# Editing an antibody Fv against alkylmercury lyase

The target is alkylmercury lyase: MDIELLVVNDCPSQETAAALLRHVLDEAGLPGTPIRTVTVTSQRQAEGLGFTGSPTIRIDGRDPFAEPGRPAGLSCRLYPTASGLAGLPEPGPLRQALERAARTPHT

The starting antibody Fv is: VH: QVELVQSGAEVKKPGESLKISCKGSGYTFTNNMIGWVRQAPGKGLEWMGIIVLDRSSTRYSPSFQGQVTISADKSISTAYLQWSSLKASDTAMYYCATYSSRSYVLYYWGQGTLVTVSS VL: DIALTQPASVSGSPGQSITISCTGTSSDVGPYAFGSWYQQHPGKAPKLMIYDVSKRPSGVSNRFSGSKSGNTASLTISGLQAEDEADYYCSSTNLFTLIYVFGGGTKLTVL

Predicted starting complex, target first:
Amino acid sequence: MDIELLVVNDCPSQETAAALLRHVLDEAGLPGTPIRTVTVTSQRQAEGLGFTGSPTIRIDGRDPFAEPGRPAGLSCRLYPTASGLAGLPEPGPLRQALERAARTPHT
Amino acid sequence: QVELVQSGAEVKKPGESLKISCKGSGYTFTNNMIGWVRQAPGKGLEWMGIIVLDRSSTRYSPSFQGQVTISADKSISTAYLQWSSLKASDTAMYYCATYSSRSYVLYYWGQGTLVTVSS
Amino acid sequence: DIALTQPASVSGSPGQSITISCTGTSSDVGPYAFGSWYQQHPGKAPKLMIYDVSKRPSGVSNRFSGSKSGNTASLTISGLQAEDEADYYCSSTNLFTLIYVFGGGTKLTVL
Repeated sequence: MDIELLVVNDCPSQETAAALLRHVLDEAGLPGTPIRTVTVTSQRQAEGLGFTGSPTIRIDGRDPFAEPGRPAGLSCRLYPTASGLAGLPEPGPLRQALERAARTPHT
Repeated sequence: QVELVQSGAEVKKPGESLKISCKGSGYTFTNNMIGWVRQAPGKGLEWMGIIVLDRSSTRYSPSFQGQVTISADKSISTAYLQWSSLKASDTAMYYCATYSSRSYVLYYWGQGTLVTVSS
Repeated sequence: DIALTQPASVSGSPGQSITISCTGTSSDVGPYAFGSWYQQHPGKAPKLMIYDVSKRPSGVSNRFSGSKSGNTASLTISGLQAEDEADYYCSSTNLFTLIYVFGGGTKLTVL
């Protein structure tokens, strides 16, 4: 399982997002899973990655929270939740995405 | 060049309605996030809420939820702050500001709109 | 919600260094981005001076520096100048809700 944390330069959420992701990995029984940080520095790079804002989490090359039609860009990422827009994904849905990926074979 | 231009000063009576505007130009309006900040005379800064323009999605400070309406017209790059019934305690300077495209900080600020509510 | 406490005033003489503190309550242990500072001169809009504890926006003098220890952020102004006389606000953002909170502000007087 390949975990990427995509951020812009100087993203204020980077350390908090990494800590959230580490915590959820531990709860999902996946301790020691490496998290690779990728810095997105240009609009062209954002477009090539389908990066819709900072921070973004990719699991096996896919964003589990992707919203169709969102433009790629170097802005803050917003996550829809039951209580409104948020700056980070909810831990429960994130854990479900990680558990699902841990059960899925790769080629 | 980023610029936020707010509507002019207002003198109103209690119970009247009011809608003030914040028009953006340049690169900052492409990040789609505008915040409103209140400052009562001689007092500190109070964050009121945020609007995300391309979604018309809002988040209010708990202190201002239900007290004001934040809205926008993306087609003219304008955010609004609105009262249905002004009170004397609404007398304040009101600033709009943009979030930085790379952080959650209020980077570019409008010049402010002074709202005076008196009998 | 986080509460941010600042001293009401500080003072210094030209050329000296001064430090303004901003302390969050214990209830601020959630996912907050904290350590941003705004300068406001009388009759003017606030200006961002420091973000992410210690980072300066383009065009802000390196006489302004930020640091953090525990739940206390600090703004330090070295080589104090008359034009530094202003009000200074710290702020914090909840990373989940995007709610902002300002400190009460500190009036800096240059004597």

Residues are numbered sequentially along each chain, and the binder's are marked VH or VL. All structures and outcomes here are computed rather than measured, so real binding may differ.

The site consists mostly of target loops. In the starting model, CDR-H2 lies against the target's Leu78 and Leu85, with the charged Glu67 and Arg70 nearby, while CDR-H3 meets target Cys76. The VL loops reach target residues from Asp10 to Thr16 and from Ala86 to Leu88. Each round edits the best design so far, called the baseline.

## Round 1: VL L95T

VL Leu95, in CDR-L3, rests against target Ser13 and Thr16 and shares a backbone hydrogen bond with target Gly87. Versus the baseline, the L95T variant is predicted to be the weaker binder, so leucine stays.

The variant has no reliable pose to inspect. Threonine is shorter and more polar, and may cover this surface less well.

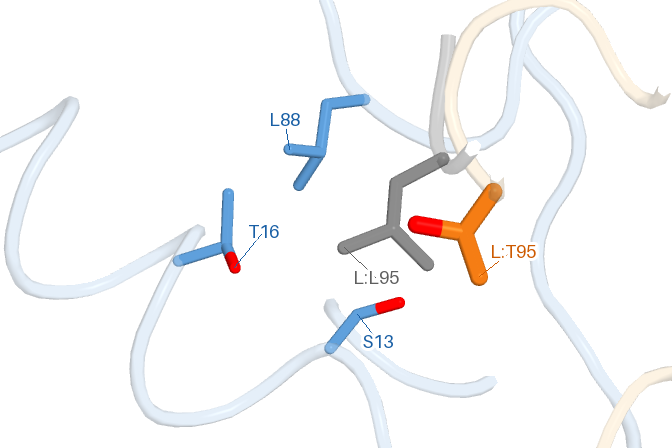
VL L95T, with the old side chain in gray, the new one in orange, and target Ser13, Thr16 and Leu88 in blue. Only one of the repeated predictions is pictured each time, with dashes for its possible hydrogen bonds; only those that persist from model to model count as bonds in the text.

## Round 2: VH R55E

VH Arg55, in CDR-H2, forms a salt bridge with target Glu67 but also sits near the like charge of target Arg70. The R55E edit sharply decreases predicted affinity and is dropped.

The binder can no longer be placed with confidence. Reversing the charge probably turns attraction to Glu67 into repulsion, outweighing any gain near Arg70.

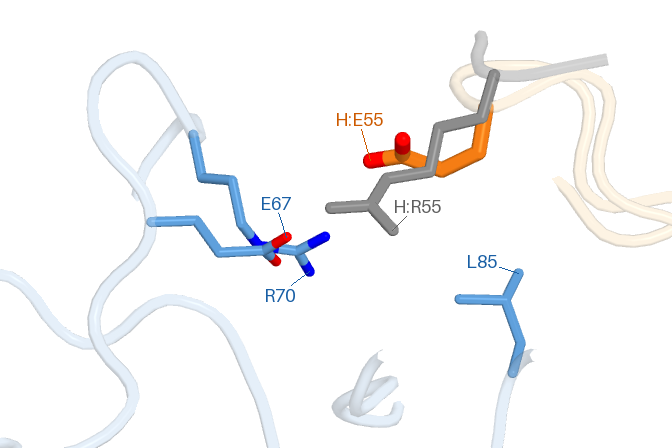
VH R55E, laid onto the earlier design's pose, with target Glu67, Arg70 and Leu85.

## Round 3: VH S57K

VH Ser57, also in CDR-H2, touches target Leu85. Modelled binding by the S57K variant resembles that of the baseline, which keeps its serine.

Lysine touches the same leucine. Its flexible stem may preserve the contact while its charged tip finds no partner.

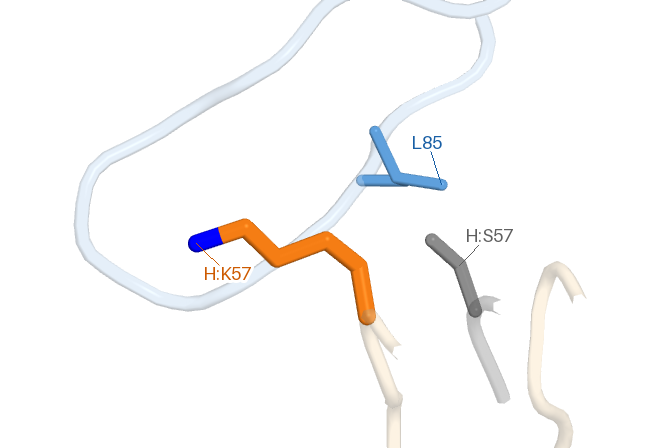
VH S57K beside target Leu85.

## Round 4: VL Y100T

VL Tyr100 belongs to CDR-L3 but has no consistent contact with the target. The binder bearing Y100T is expected to stick better than the baseline, and takes its place.

Threonine makes no lasting contact either, so the contacts do not explain the gain. A smaller side chain might let the neighboring loops settle differently.

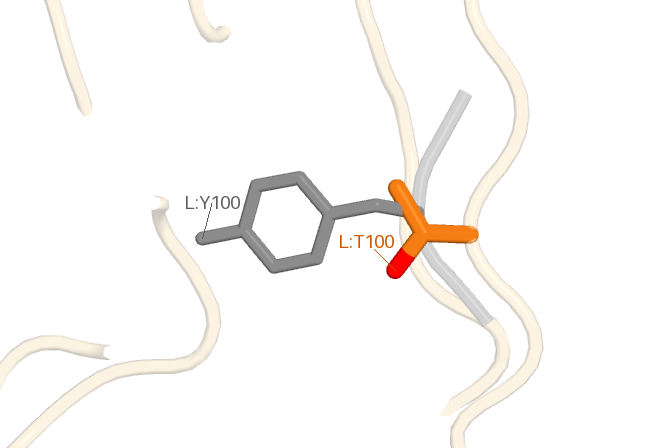
VL Y100T, with no target residue close enough to draw.

## Round 5: VH S57V

This edit puts valine in place of VH Ser57, next to the hydrophobic target Leu85. With S57V, predicted binding gets much worse, and the baseline stands.

No dependable pose emerges. Since the longer lysine is tolerated, size alone is an unlikely cause. Valine branches right beside the backbone, which may strain or crowd the loop.

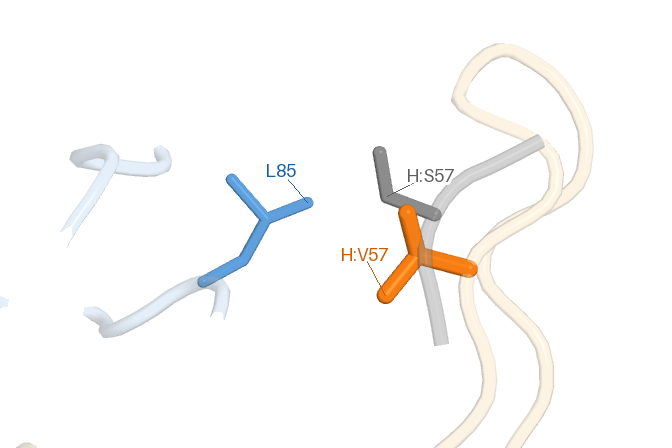
VH S57V beside target Leu85.

## Round 6: VH S100R

VH Ser100, in CDR-H3, only grazes target Cys76. Against the baseline, the S100R variant ties on computed affinity and is not carried forward.

Despite its reach, arginine finds no steady partner on the target. This side chain seems to contribute little in either form.

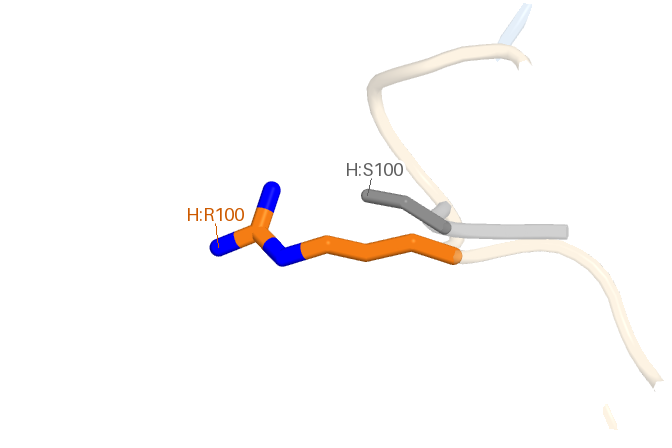
VH S100R, with no target residue near enough to show.

## Round 7: VL V29I

VL Val29, in CDR-L1, has no sustained contact with the target, and isoleucine enlarges it by one carbon. Versus the baseline, the V29I variant is predicted to be the stronger binder, so the edit is kept.

Isoleucine does not engage the target either, but neighboring VL Gly30 gains a hydrogen bond from its backbone to target Thr16. The extra bulk may nudge the loop into position.

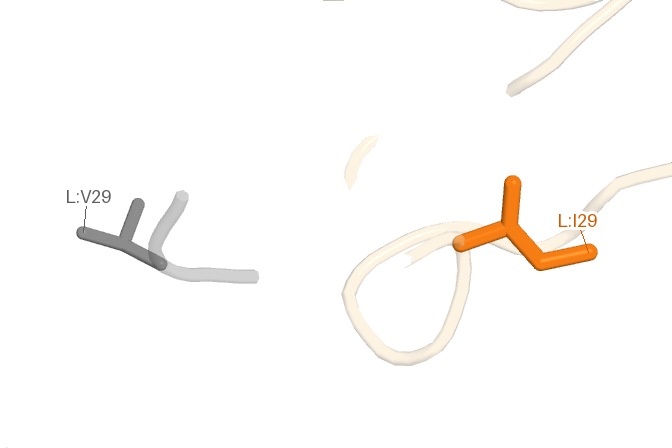
VL V29I, with the old binder laid onto the new pose and no target residue close enough to draw.

## Round 8: VH S57V

Valine is tried again at VH Ser57, which still touches target Leu85 in the updated baseline. The S57V edit decreases modelled affinity and is set aside.

This time valine can be seen resting on Leu85, so a lost contact does not explain the result. Losses in two backgrounds support the idea that branching near the backbone suits this position poorly.

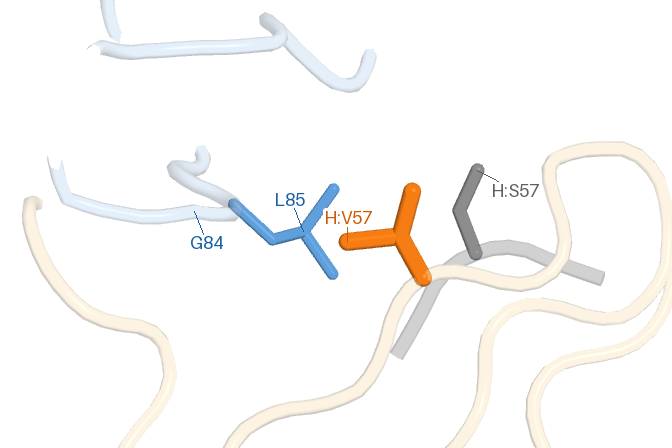
VH S57V with target Gly84 and Leu85.

## Round 9: VH Y104N

VH Tyr104, in CDR-H3, lies against target Pro12 and Cys76. Predicted binding by the Y104N variant trails far behind that of the baseline, so tyrosine remains.

The variant's placement is too uncertain to read contacts from. An aromatic ring offers proline and cysteine a broad, largely nonpolar face, which a small polar amide probably cannot replace.

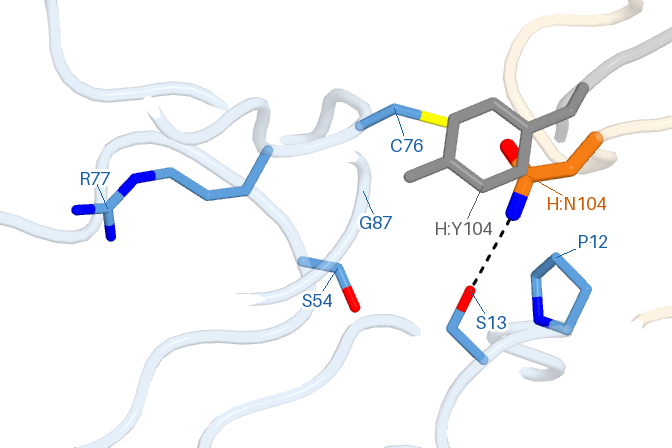
VH Y104N among target residues including Pro12, Ser13, Cys76 and Arg77.

## Round 10: VH R102H

VH Arg102, in CDR-H3, leans on target Leu74 and hydrogen bonds to its backbone. The binder bearing R102H is expected to stick less well than the baseline and is not kept.

Histidine retains the hydrogen bond but packs against target Val8 instead of Leu74, while VL Leu95 picks up target Leu88. These new contacts apparently do not make up for arginine's long stem lying against Leu74.

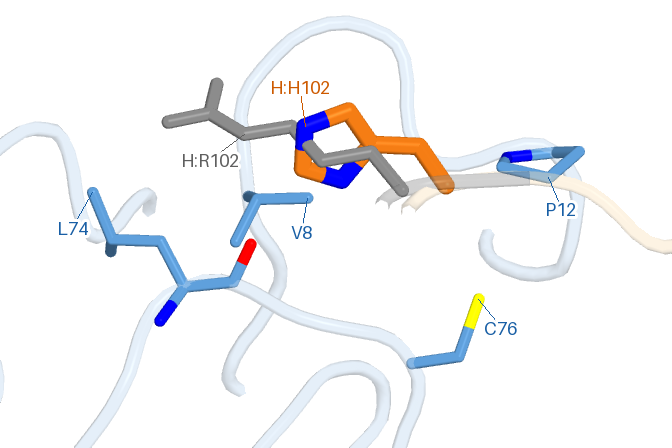
VH R102H with target Val8, Pro12, Leu74 and Cys76.

## Round 11: VL P31N

VL Pro31, in CDR-L1, just brushes target Thr16. With P31N, computed binding gets better, and the variant becomes the baseline.

Asparagine touches Thr16 just as lightly. The differences appear at VL Leu95, which gains contact with target Pro12 and loses its backbone hydrogen bond to target Gly87. Removing the rigid proline may let the VL loops shift into a better overall fit.

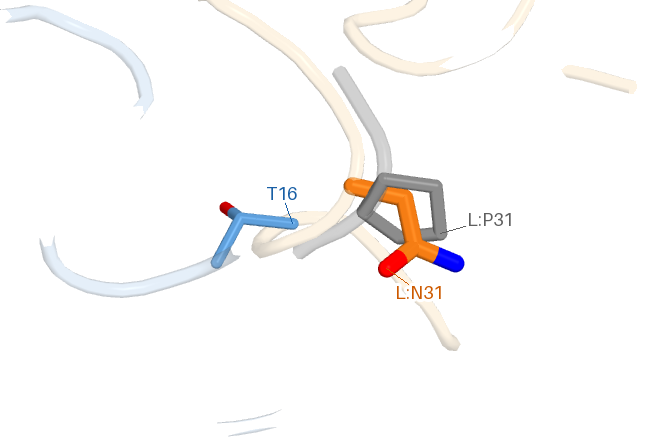
VL P31N beside target Thr16.

## Round 12: VH Y104R

Here arginine replaces VH Tyr104, the residue covering target Pro12 and Cys76. Against the baseline, the Y104R variant loses on predicted affinity and is discarded.

Arginine reaches Cys76 but gives up Pro12. Its long side chain may supply part of the ring's packing, which would fit a smaller loss than the one seen with asparagine.

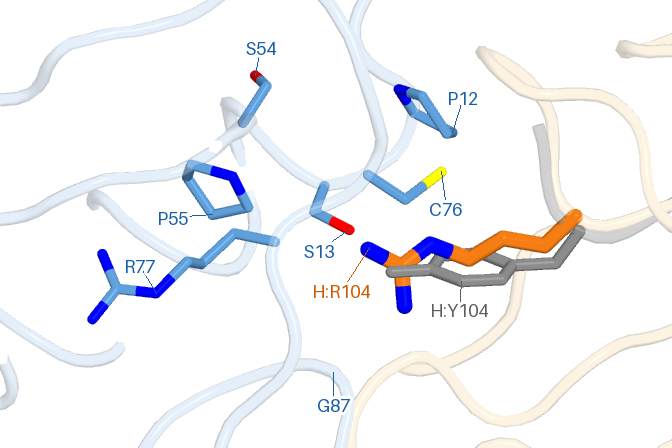
VH Y104R among target residues including Pro12, Pro55, Cys76 and Arg77.

## Round 13: VL F96L

VL Phe96, in CDR-L3, nestles against target Thr16, Leu20 and Leu88, and its backbone hydrogen bonds with that of target Gly87. Versus the baseline, the F96L variant is predicted to be a much weaker binder, so phenylalanine stays.

Leucine holds on to Leu88 alone, and the hydrogen bond is gone. Being hydrophobic seems insufficient here: the ring's breadth probably spans the patch and helps hold the backbone in place.

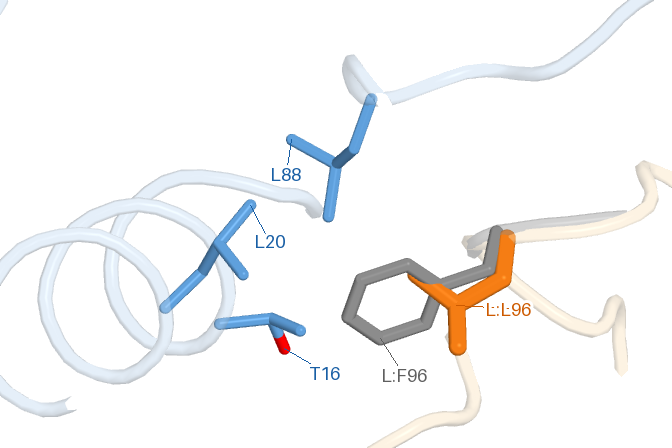
VL F96L with target Thr16, Leu20 and Leu88.

## Round 14: VH R55V

In the current baseline, VH Arg55 pairs with target Glu67 and lies against target Arg70 despite their shared charge. The R55V edit decreases computed affinity and is rejected.

Valine has no steady hold on the target. VH Asp54 also loses its salt bridge to Arg70, and VL Leu95 loses touch with target Pro12. Together with R55E, this suggests that removing the long, positive side chain is costly and reversing its charge costlier still.

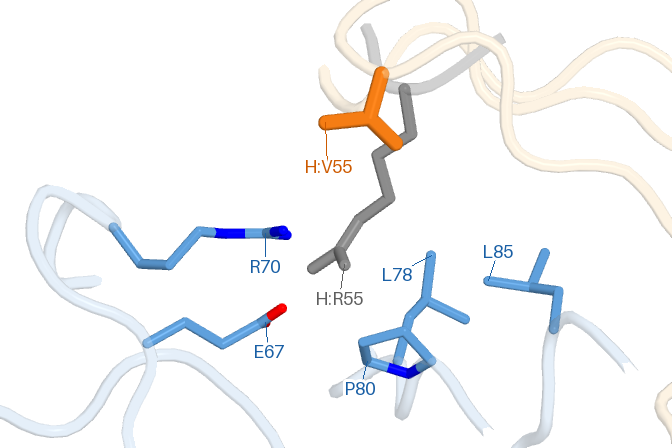
VH R55V with target Glu67, Arg70, Leu78, Pro80 and Leu85.

## Round 15: VH T28S

VH Thr28, in CDR-H1, makes no regular contact with the target. Modelled binding by the T28S variant is about level with that of the baseline, which is left unchanged.

Serine likewise stays out of the interface, so the missing methyl group probably has little to affect.

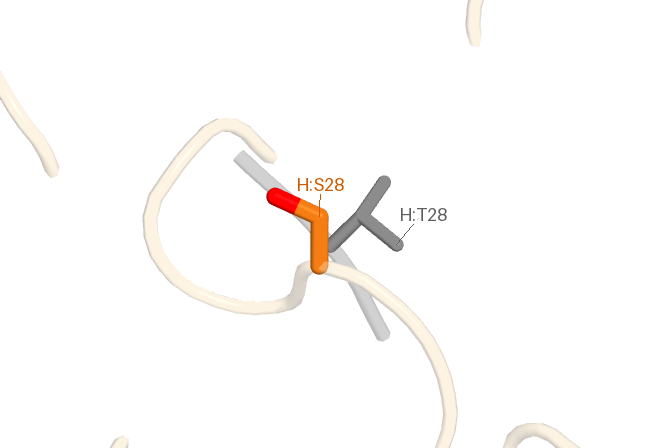
VH T28S, with no target residue within drawing range.

## Round 16: VL L98Y

VL Leu98, in CDR-L3, fits along target Leu85, Ala86 and Gly87. The binder bearing L98Y is expected to stick far worse than the baseline, and leucine is retained.

The variant yields no trustworthy pose. Tyrosine's larger, rigid ring may simply not fit so close to the target loop.

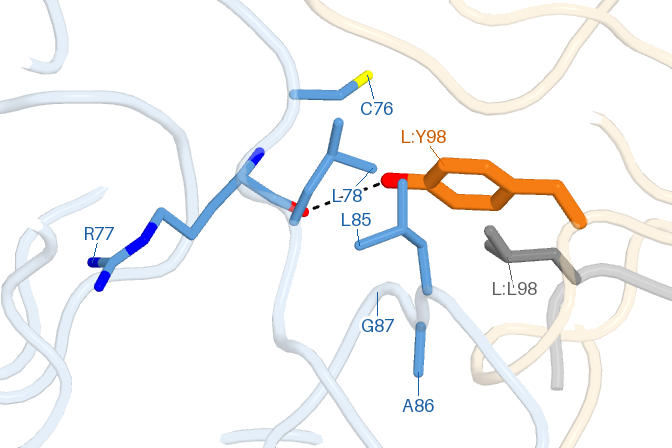
VL L98Y among target residues including Leu78, Leu85, Ala86 and Gly87.

## Round 17: VL L98V

The same VL Leu98, lying along target Leu85 to Gly87, now becomes the smaller valine. With L98V, predicted binding gets much worse, so the baseline holds.

Valine touches target Leu78 and Leu85 but loses Ala86 and Gly87, and VH Val52 comes away from Leu78. With both a larger and a smaller residue faring badly, the position appears to depend on leucine's particular length and shape.

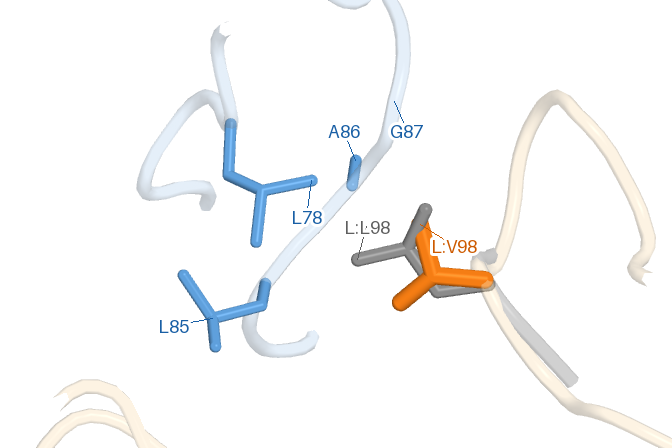
VL L98V with target Leu78, Leu85, Ala86 and Gly87.

## Round 18: VH V52S

VH Val52, in CDR-H2, sits against target Leu78 and Leu85. Against the baseline, the V52S variant wins on predicted affinity and is adopted.

Serine keeps only the Leu85 contact, but VH Ile50 now also reaches that leucine, and VH Arg55 gains target Pro80. A smaller side chain may let the rest of CDR-H2 settle closer to the target.

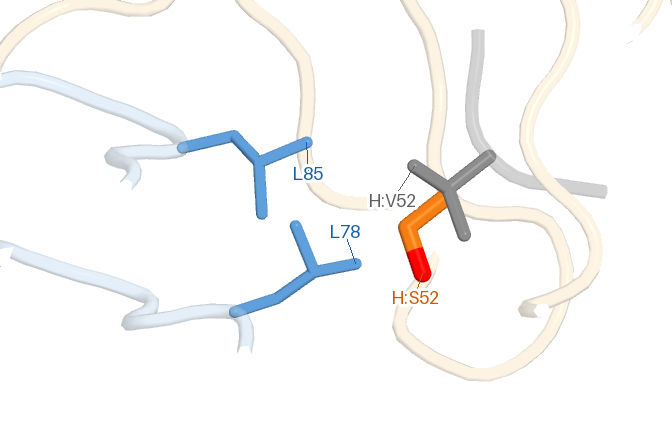
VH V52S with target Leu78 and Leu85.

## The resulting design

The best design carries VH V52S together with VL V29I, P31N and Y100T. It is predicted to bind far better than the starting Fv, and its interface is modelled with confidence.

Its sequence is: VH: QVELVQSGAEVKKPGESLKISCKGSGYTFTNNMIGWVRQAPGKGLEWMGIISLDRSSTRYSPSFQGQVTISADKSISTAYLQWSSLKASDTAMYYCATYSSRSYVLYYWGQGTLVTVSS VL: DIALTQPASVSGSPGQSITISCTGTSSDIGNYAFGSWYQQHPGKAPKLMIYDVSKRPSGVSNRFSGSKSGNTASLTISGLQAEDEADYYCSSTNLFTLITVFGGGTKLTVL

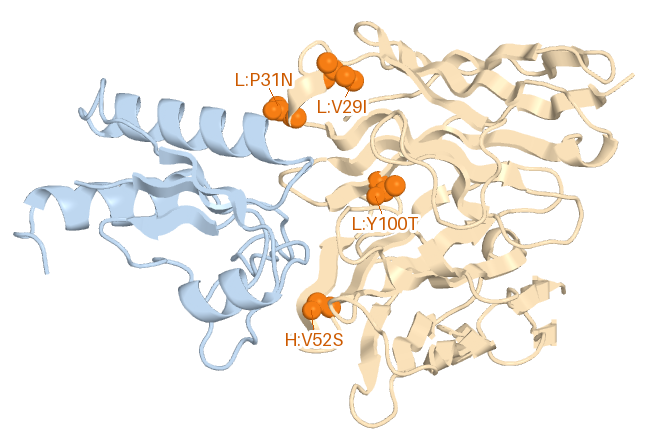
The whole final complex, with the target in pale blue, the binder in pale orange and the side chains that differ from the start as orange spheres.

## What this target wants from a binder

The predictions favor well-fitted nonpolar packing from CDR-L3 and CDR-H3. That means phenylalanine at VL 96 across target Thr16, Leu20 and Leu88, leucine at VL 98 along target Leu85 to Gly87, and tyrosine at VH 104 against target Cys76. Leucine is also preferred to threonine at VL 95, beside target Pro12 and Thr16.

They also favor long, positive side chains at VH 55 and VH 102. VH Arg55 pairs with target Glu67, next to the salt bridge between VH Asp54 and target Arg70, while VH Arg102 both packs against target Leu74 and hydrogen bonds to its backbone.

The predicted gains come from around these anchors: a small serine at VH 52 and, in VL, isoleucine at 29, asparagine at 31 and threonine at 100. None adds a target contact of its own, so they probably work by adjusting how the loops sit.

The modelled losses argue against replacing the rings at VL 96 and VH 104, resizing VL Leu98, removing or reversing the charge at VH 55, or placing a beta-branched residue such as valine at VH 57. Adding positive charge without a partner, as at VH 57 and VH 100, brings no predicted benefit.